# Editing a nanobody against a BrnT family toxin

The surface covered by this nanobody lay mainly on the β-strands of a BrnT family toxin from Pseudomonadota. It offered exposed backbone and a patch of valine and aromatic side chains, bordered by polar and acidic residues. Every structure and outcome here was computed, and none was measured.

Target sequence: MRVHFDPAKNERNVRNRGLSFELAAEFDFETALVYVDERRDYGETRYVALGLLDGRLHVLCFTEASDGIRVISFRKANSREVSRYAKVESSR

Starting nanobody (VHH, 124 residues): DVQLVESGGGLVQPGGSLRLSCAASGRTSGILTMGWFRQAPGKEREFIGAISISTGIPYYAVSEKGRFTISRDNSKNTLYLQMNSLRPEDTAVYYCAASQTGSLNRNTIGSAYWGQGTLVTVSS

Backbone model:
């Protein structure tokens, strides 16, 4: 699976959050909660994934590419998102 | 020329679980996405979720509350829907869908291949 992204967006994310979009290749999609992002209407389907990276819950927004994903945004999850993830995991 | 056959539906009590299967056959090499929809009596067909064939990443409708899990067996061209904590309002015909053109969601119903559906009834 390849990870694509806008290099300028990645550079800002590294500067502001210390988190490279390249690390999406290490994101645990197997246990992630992934939803279609319907907050905006735009000629492509966007996804929001709540999942683990290095044991810490993160939020990854992405679109599909033919050979992988294109990262739109990537950040650590807040406490409310951690709680939501824990509740869903216990009910599966 | 893509054929989809659902199985695993039936009668289950509230709080129970079911696993649905969908077998794909025919010209499956061009399938980009497979997914699940459902239709309750008198309602529109509702998107549940789908899985990308190239990435293996499942994704769900925003309304999905985490009771359903989509997975795929790559070696068997089989899609699964694991349904837990079932409620009477989950009673519906469940449809497997496949797309050769892109993603699946409520806006792409017209471009998908469809199975015949499998009935799930949740009742005490």
């Amino acid at each position: 699976m390849r990870v694509h992204f806008d290099p300028a967006k990645n550079e800002r994310n590294v500067r502001n959050r210390g988190l490279s979009f390249e690390l999406a290749a290490e994101f645990d999609f197997e246990t992630a909660l992934v939803y279609v992002d319907e907050r905006r209407d735009y000629g492509e389907t966007r996804y929001v994934a709540l999942g683990l990276l290095d044991g810490r819950l993160h939020v990854l927004c992405f679109t599909e590419a033919s050979d992988g994903i294109r990262v739109i945004s990537f950040r650590k999850a807040n406490s409310r998102e951690v709680s939501r993830y824990a509740k869903v995991e216990s009910s599966r | 020329d893509v054929q989809l056959v659902e199985s695993g539906g039936g009668l289950v009590q509230p709080g129970g679980s079911l696993r649905l299967s969908c077998a794909a056959s025919g010209r499956t090499s061009g399938i980009l996405t497979m997914g699940w929809f459902r239709q309750a009596p008198g309602k529109e067909r509702e998107f549940i979720g789908a899985i990308s064939i190239s990435t293996g990443i499942p994704y769900y409708a925003v309304s999905e509350k985490g009771r359903f899990t989509i997975s795929r067996d790559n070696s068997k061209n089989t899609l699964y829907l694991q349904m837990n904590s079932l409620r009477p309002e989950d009673t519906a015909v469940y449809y497997c869908a496949a797309s050769q053109t892109g993603s699946l969601n409520r806006n792409t119903i017209g471009s998908a291949y469809w199975g015949q559906g499998t009935l799930v009834t949740v009742s005490s």

Residues were numbered sequentially along each chain, without an antibody numbering scheme. In the binder's CDR2 loop, S52 hydrogen-bonded to target E64, I57 rested against target F29, V34 and F62, and Y59 lay on target V34, V36 and Y47. Framework Y60 paired its backbone with that of target V34 and touched target Y35. In CDR3, S103 hydrogen-bonded to target T45.

A script chose the edits and applied them to the best design so far, called the parent sequence.

## Design 1: T55V and Y59L

T55V replaced a CDR2 threonine that grazed target E64 and G68, while Y59L replaced the tyrosine covering target V34, V36 and Y47. The binder bearing both was predicted to underperform the parent sequence by a wide margin. It could not be placed reliably on the target. Losing the broad aromatic ring may have been costly, but neither edit was tested alone.

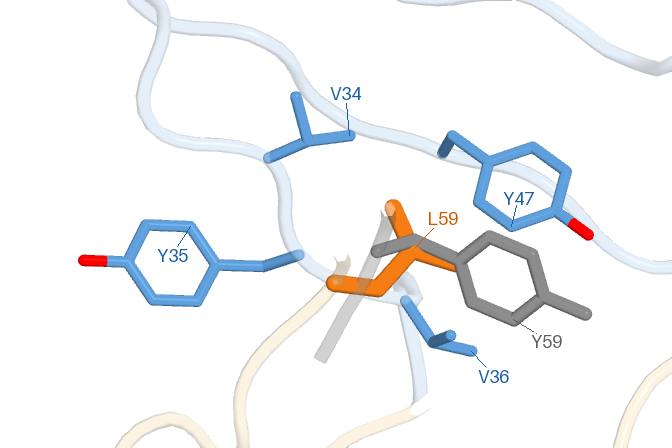
Binder edit Y59L, with the old side chain in gray, the new one in orange, and target V34, Y35, V36 and Y47 in blue. Throughout, dashed lines are the polar contacts of just the one model drawn; the description keeps to bonds found in a majority of the models.

## Design 2: S103K

S103K put a long, positively charged side chain in place of the CDR3 serine bonded to target T45. In the prediction, this variant seemed to bind far less strongly than the parent sequence. No dependable binding arrangement emerged. Lysine probably could not reproduce the close approach of a small hydroxyl group.

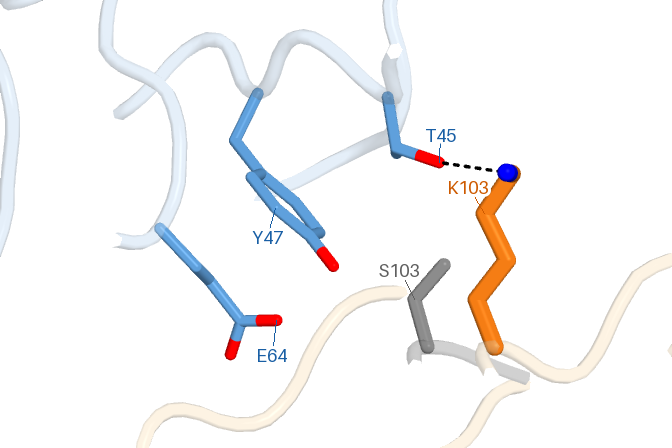
Binder edit S103K beside target T45, Y47 and E64.

## Design 3: N105L

N105L exchanged a CDR3 asparagine, in faint contact with target T45, for nonpolar leucine. The variant showed poorer predicted binding than the parent sequence. Its position on the target was uncertain, although the result suggested that hydrophobicity alone was not enough at this site.

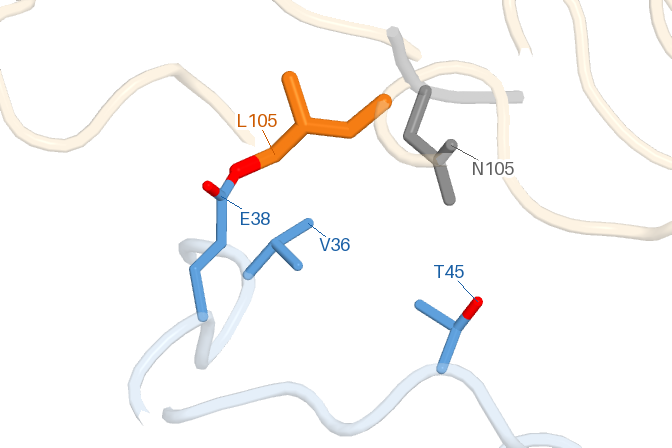
Binder edit N105L beside target V36, E38 and T45.

## Design 4: N105F

N105F gave the same position, at the fringe of target T45, an aromatic ring. The change increased the binder's predicted affinity, and this design became the parent sequence. F105 lay against target V36 and E38, and framework V62 gained a backbone hydrogen bond to target E38. The flat ring plausibly covered the valine and the carbon stem of the glutamate in a way that asparagine and leucine could not.

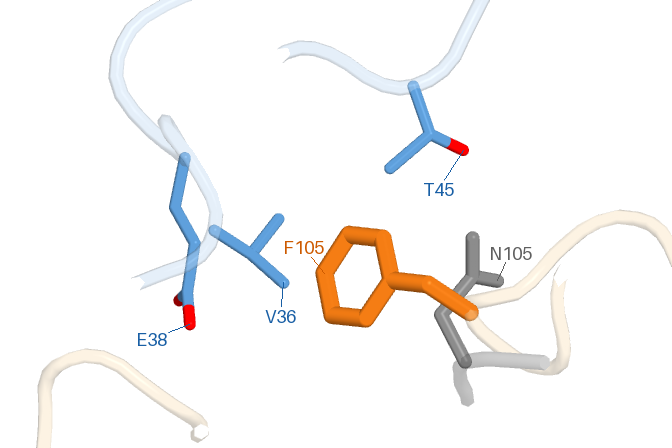
Binder edit N105F beside target V36, E38 and T45.

## Design 5: T55S

T55S removed a methyl group from the CDR2 threonine, which now sat against target G68. The edit left the binder's modelled hold looser than that of the parent sequence. The new contacts could not be assigned with confidence. Because serine kept the hydroxyl, the methyl may have mattered for packing or for shaping the loop.

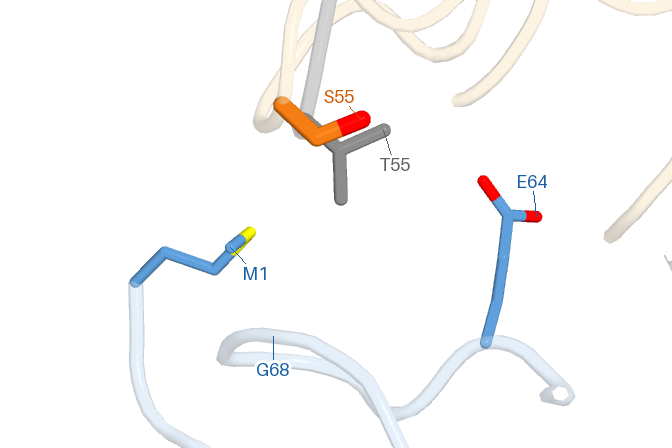
Binder edit T55S beside target M1, E64 and G68.

## Design 6: I57V

I57V shortened the CDR2 isoleucine nestled among target F29, V34 and F62. Introduced into the parent sequence, it produced a large loss in predicted binding. The complex was poorly defined. Valine is just one carbon smaller, so this hydrophobic patch appeared to need the full reach of isoleucine.

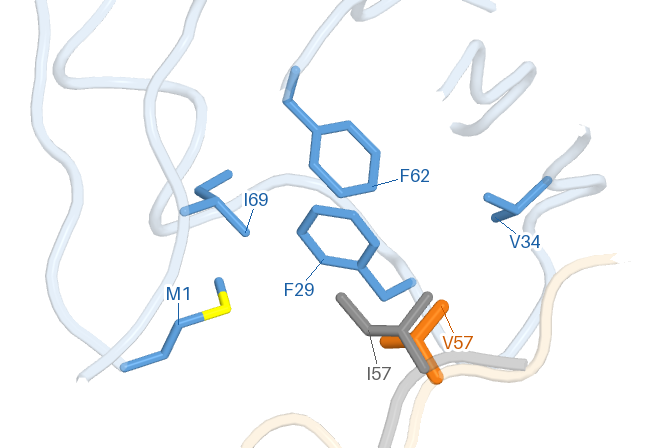
Binder edit I57V beside target M1, F29, V34, F62 and I69.

## Design 7: S103P

S103P replaced the serine hydrogen-bonded to target T45 with proline. The binder bearing it fell far short of the parent sequence in the prediction, and had no trustworthy placement. Proline lacks a hydroxyl and restricts the backbone, and either property could have disturbed this part of CDR3.

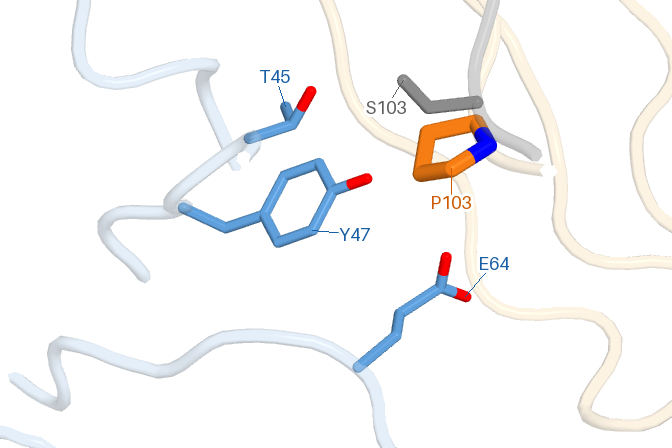
The S103P variant laid onto the parent's pose, beside target T45, Y47 and E64.

## Design 8: I57R

I57R substituted arginine for the isoleucine touching target F29, V34 and F62. As modelled, the variant seemed to bind less strongly than the parent sequence. Its binding mode remained unclear. A charged group was probably a poor match for this nonpolar patch, although the predicted loss was smaller than with valine.

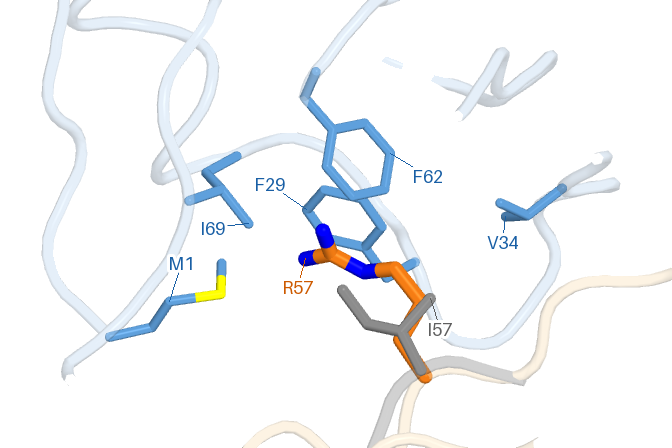
The I57R variant laid onto the parent's pose, beside target M1, F29, V34, F62 and I69.

## Design 9: L32K and N107R

L32K in CDR1 and N107R in CDR3 added positive charge at positions with no consistent target contact. The variant showed better predicted binding, and both edits joined N105F in the parent sequence.

Neither new side chain steadily touched the target, though binder T55 gained contact with target M1. Attraction to the target's acidic residues or a shift in the loops might have helped. The contacts did not settle the cause or show which edit mattered.

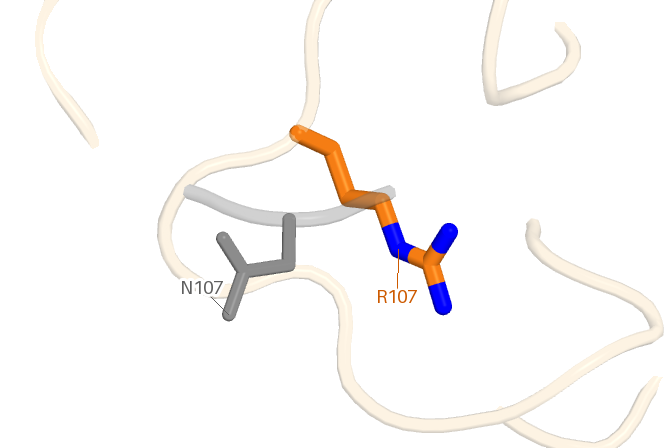
Binder edit N107R, with the old binder laid onto the new pose and no target residue close enough to draw.

## Design 10: F105Y

F105Y added a hydroxyl to the ring lying against target V36 and E38. The change sharply decreased predicted affinity relative to the parent sequence. No reliable complex was obtained. The hydroxyl may have crowded the site or been buried without a suitable partner.

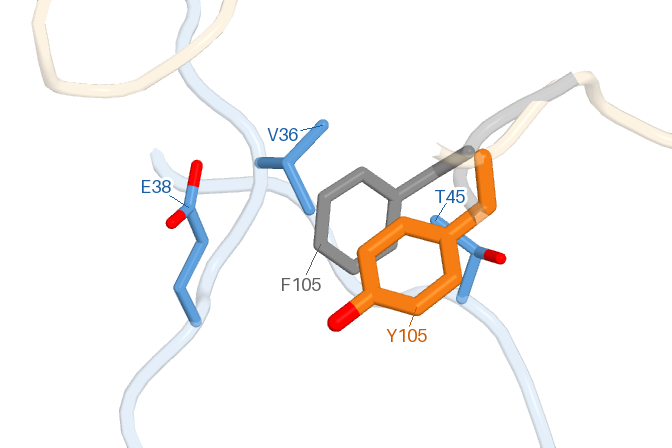
The F105Y variant laid onto the parent's pose, beside target V36, E38 and T45.

## Design 11: G102S and F105N

G102S altered a CDR3 glycine with no lasting target contact, while F105N restored asparagine in place of the ring on target V36 and E38. Together they left the predicted hold looser than that of the parent sequence.

Binder S102 only brushed target Y47 and E64, and binder N105 only brushed target E38 and T45. Framework V62 lost its packing and backbone hydrogen bond with target E38, and took over from framework Y60 against target Y35. This looked like an undoing of the N105F gains, but G102S could also have contributed.

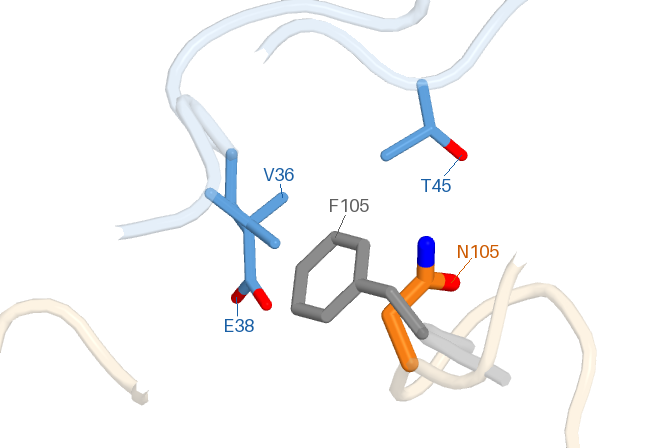
Binder edit F105N beside target V36, E38 and T45.

## Design 12: P58A and S103R

P58A replaced a CDR2 proline that skimmed target V34, and S103R replaced the serine bonded to target T45. In the parent sequence, the pair produced a large loss in computed binding. The binder's orientation was uncertain. Arginine may have fitted as poorly as lysine at position 103, though removing the proline could also have loosened CDR2.

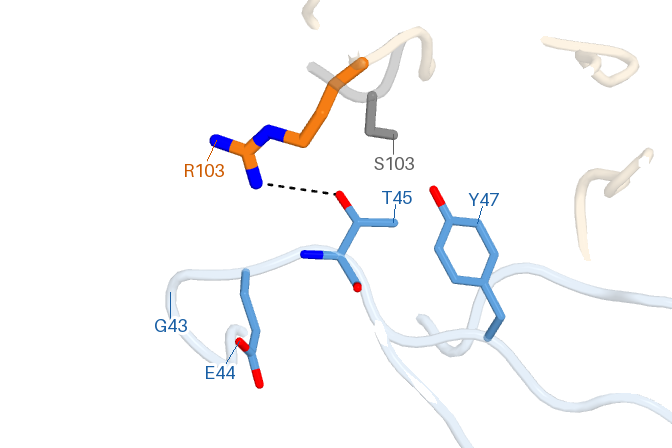
Binder edit S103R beside target G43, E44, T45 and Y47.

## Design 13: S52I and Y59R

S52I changed the serine hydrogen-bonded to target E64, and Y59R changed the tyrosine on target V34, V36 and Y47. The binder bearing both was predicted to greatly underperform the parent sequence. No convincing interface emerged. A nonpolar group facing a carboxylate and a charge facing valines were both plausible mismatches, and their effects could not be separated.

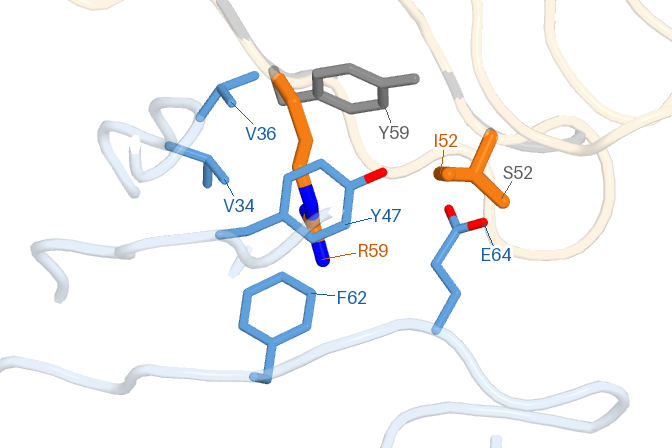
The variant with Y59R and S52I laid onto the parent's pose, beside target V34, V36, Y47, F62 and E64.

## Design 14: G102S

G102S was made alone, at the glycine that had no steady partner on the target. By prediction, the variant seemed to bind far less strongly than the parent sequence, and its placement was unreliable. Glycine may have allowed a backbone shape that positioned neighbouring binder S103. The contacts did not explain why the loss had been milder alongside F105N.

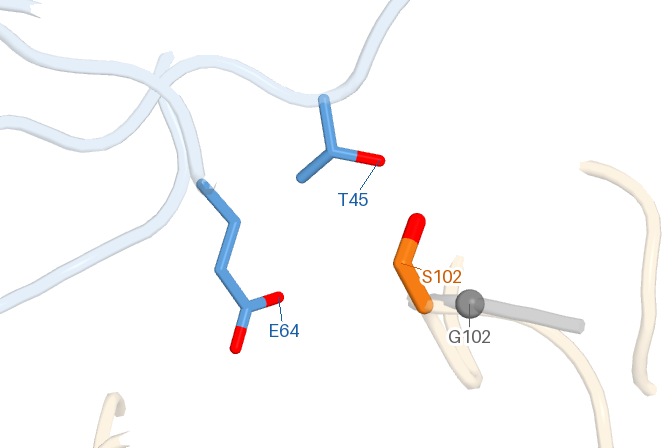
Binder edit G102S beside target T45 and E64.

## Design 15: T33A and I109Q

T33A trimmed a CDR1 side chain, and I109Q made a CDR3 side chain polar. Neither original residue consistently touched the target. The variant showed much better predicted binding and became the parent sequence.

The new residues also lacked steady target contacts, but the interface shifted elsewhere. Binder R106 formed a salt bridge with target E38, binder S103 gained a hydrogen bond to target Y47, and framework V62 settled against target Y35. Framework Y60 lost its contact with target Y35 and a backbone pairing with target V36, while V62 lost its backbone hydrogen bond to target E38. One or both edits probably acted indirectly, by changing how CDR3 sat.

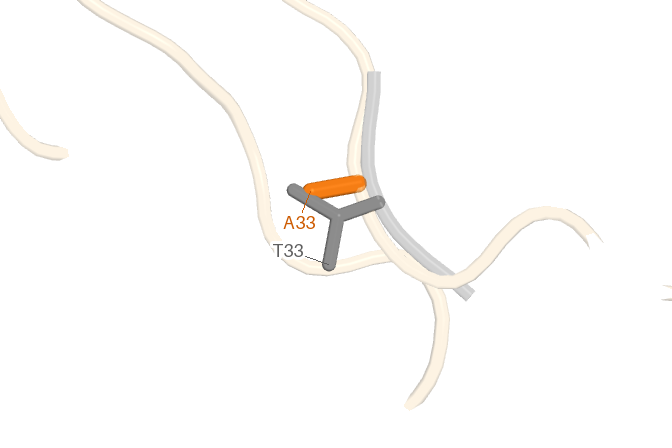
Binder edit T33A, with no target residue close enough to draw.

## Design 16: S103V

S103V put valine in place of the serine now hydrogen-bonded to target T45 and Y47. The change greatly decreased predicted affinity relative to the parent sequence. Valine lay against the same target residues without those bonds, which suggested that packing could not substitute for the hydroxyl.

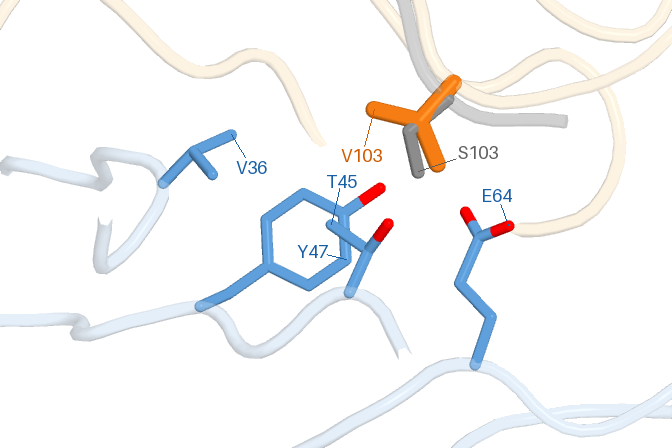
Binder edit S103V beside target V36, T45, Y47 and E64.

## The final design

Design 15 was the best overall, with far better predicted binding than the starting nanobody and a confidently modelled interface. It carried L32K, T33A, N105F, N107R and I109Q.

Final sequence: DVQLVESGGGLVQPGGSLRLSCAASGRTSGIKAMGWFRQAPGKEREFIGAISISTGIPYYAVSEKGRFTISRDNSKNTLYLQMNSLRPEDTAVYYCAASQTGSLFRRTQGSAYWGQGTLVTVSS

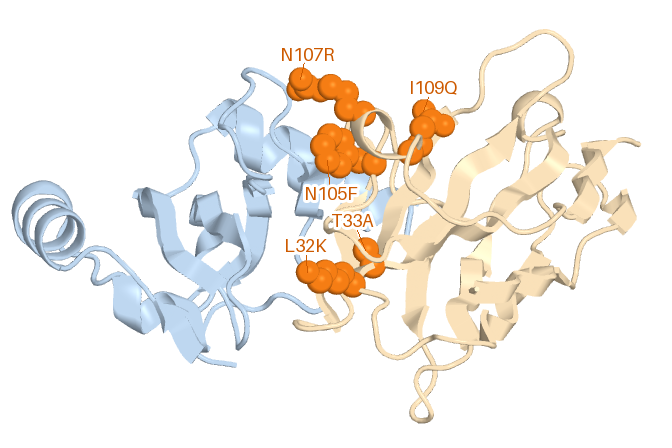
The whole final complex, with the target in pale blue, the binder in pale orange, and side chains that differ from the start as orange spheres.

## What this target wants from a binder

The predictions favored a closely fitted nonpolar centre: binder I57 against target F29, V34 and F62, binder Y59 over target V34, V36 and Y47, and binder F105 on target V36 and E38. Position 105 did best with phenylalanine, while the case for tyrosine at 59 rested on its contacts and on paired edits.

Around that centre, they favored small hydroxyl-bearing residues, with binder S103 bonded to target T45 and Y47, binder S52 bonded to target E64, and binder T55 against target M1. Arginine suited target E38, whose side chain paired with binder R106 and whose backbone bonded to binder R107 in the final model. The framework also took part: Y60, V62 and K65 made backbone hydrogen bonds with target V34, R84 and S91, respectively, and V62 touched target Y35.

The predictions argued against lysine, proline or valine at binder position 103, valine or arginine at 57, and leucine or tyrosine at 105. Even the small changes T55S and G102S were costly. Apart from N105F, the predicted gains came from paired edits at loop positions without steady target contact, which left the central side chains in place.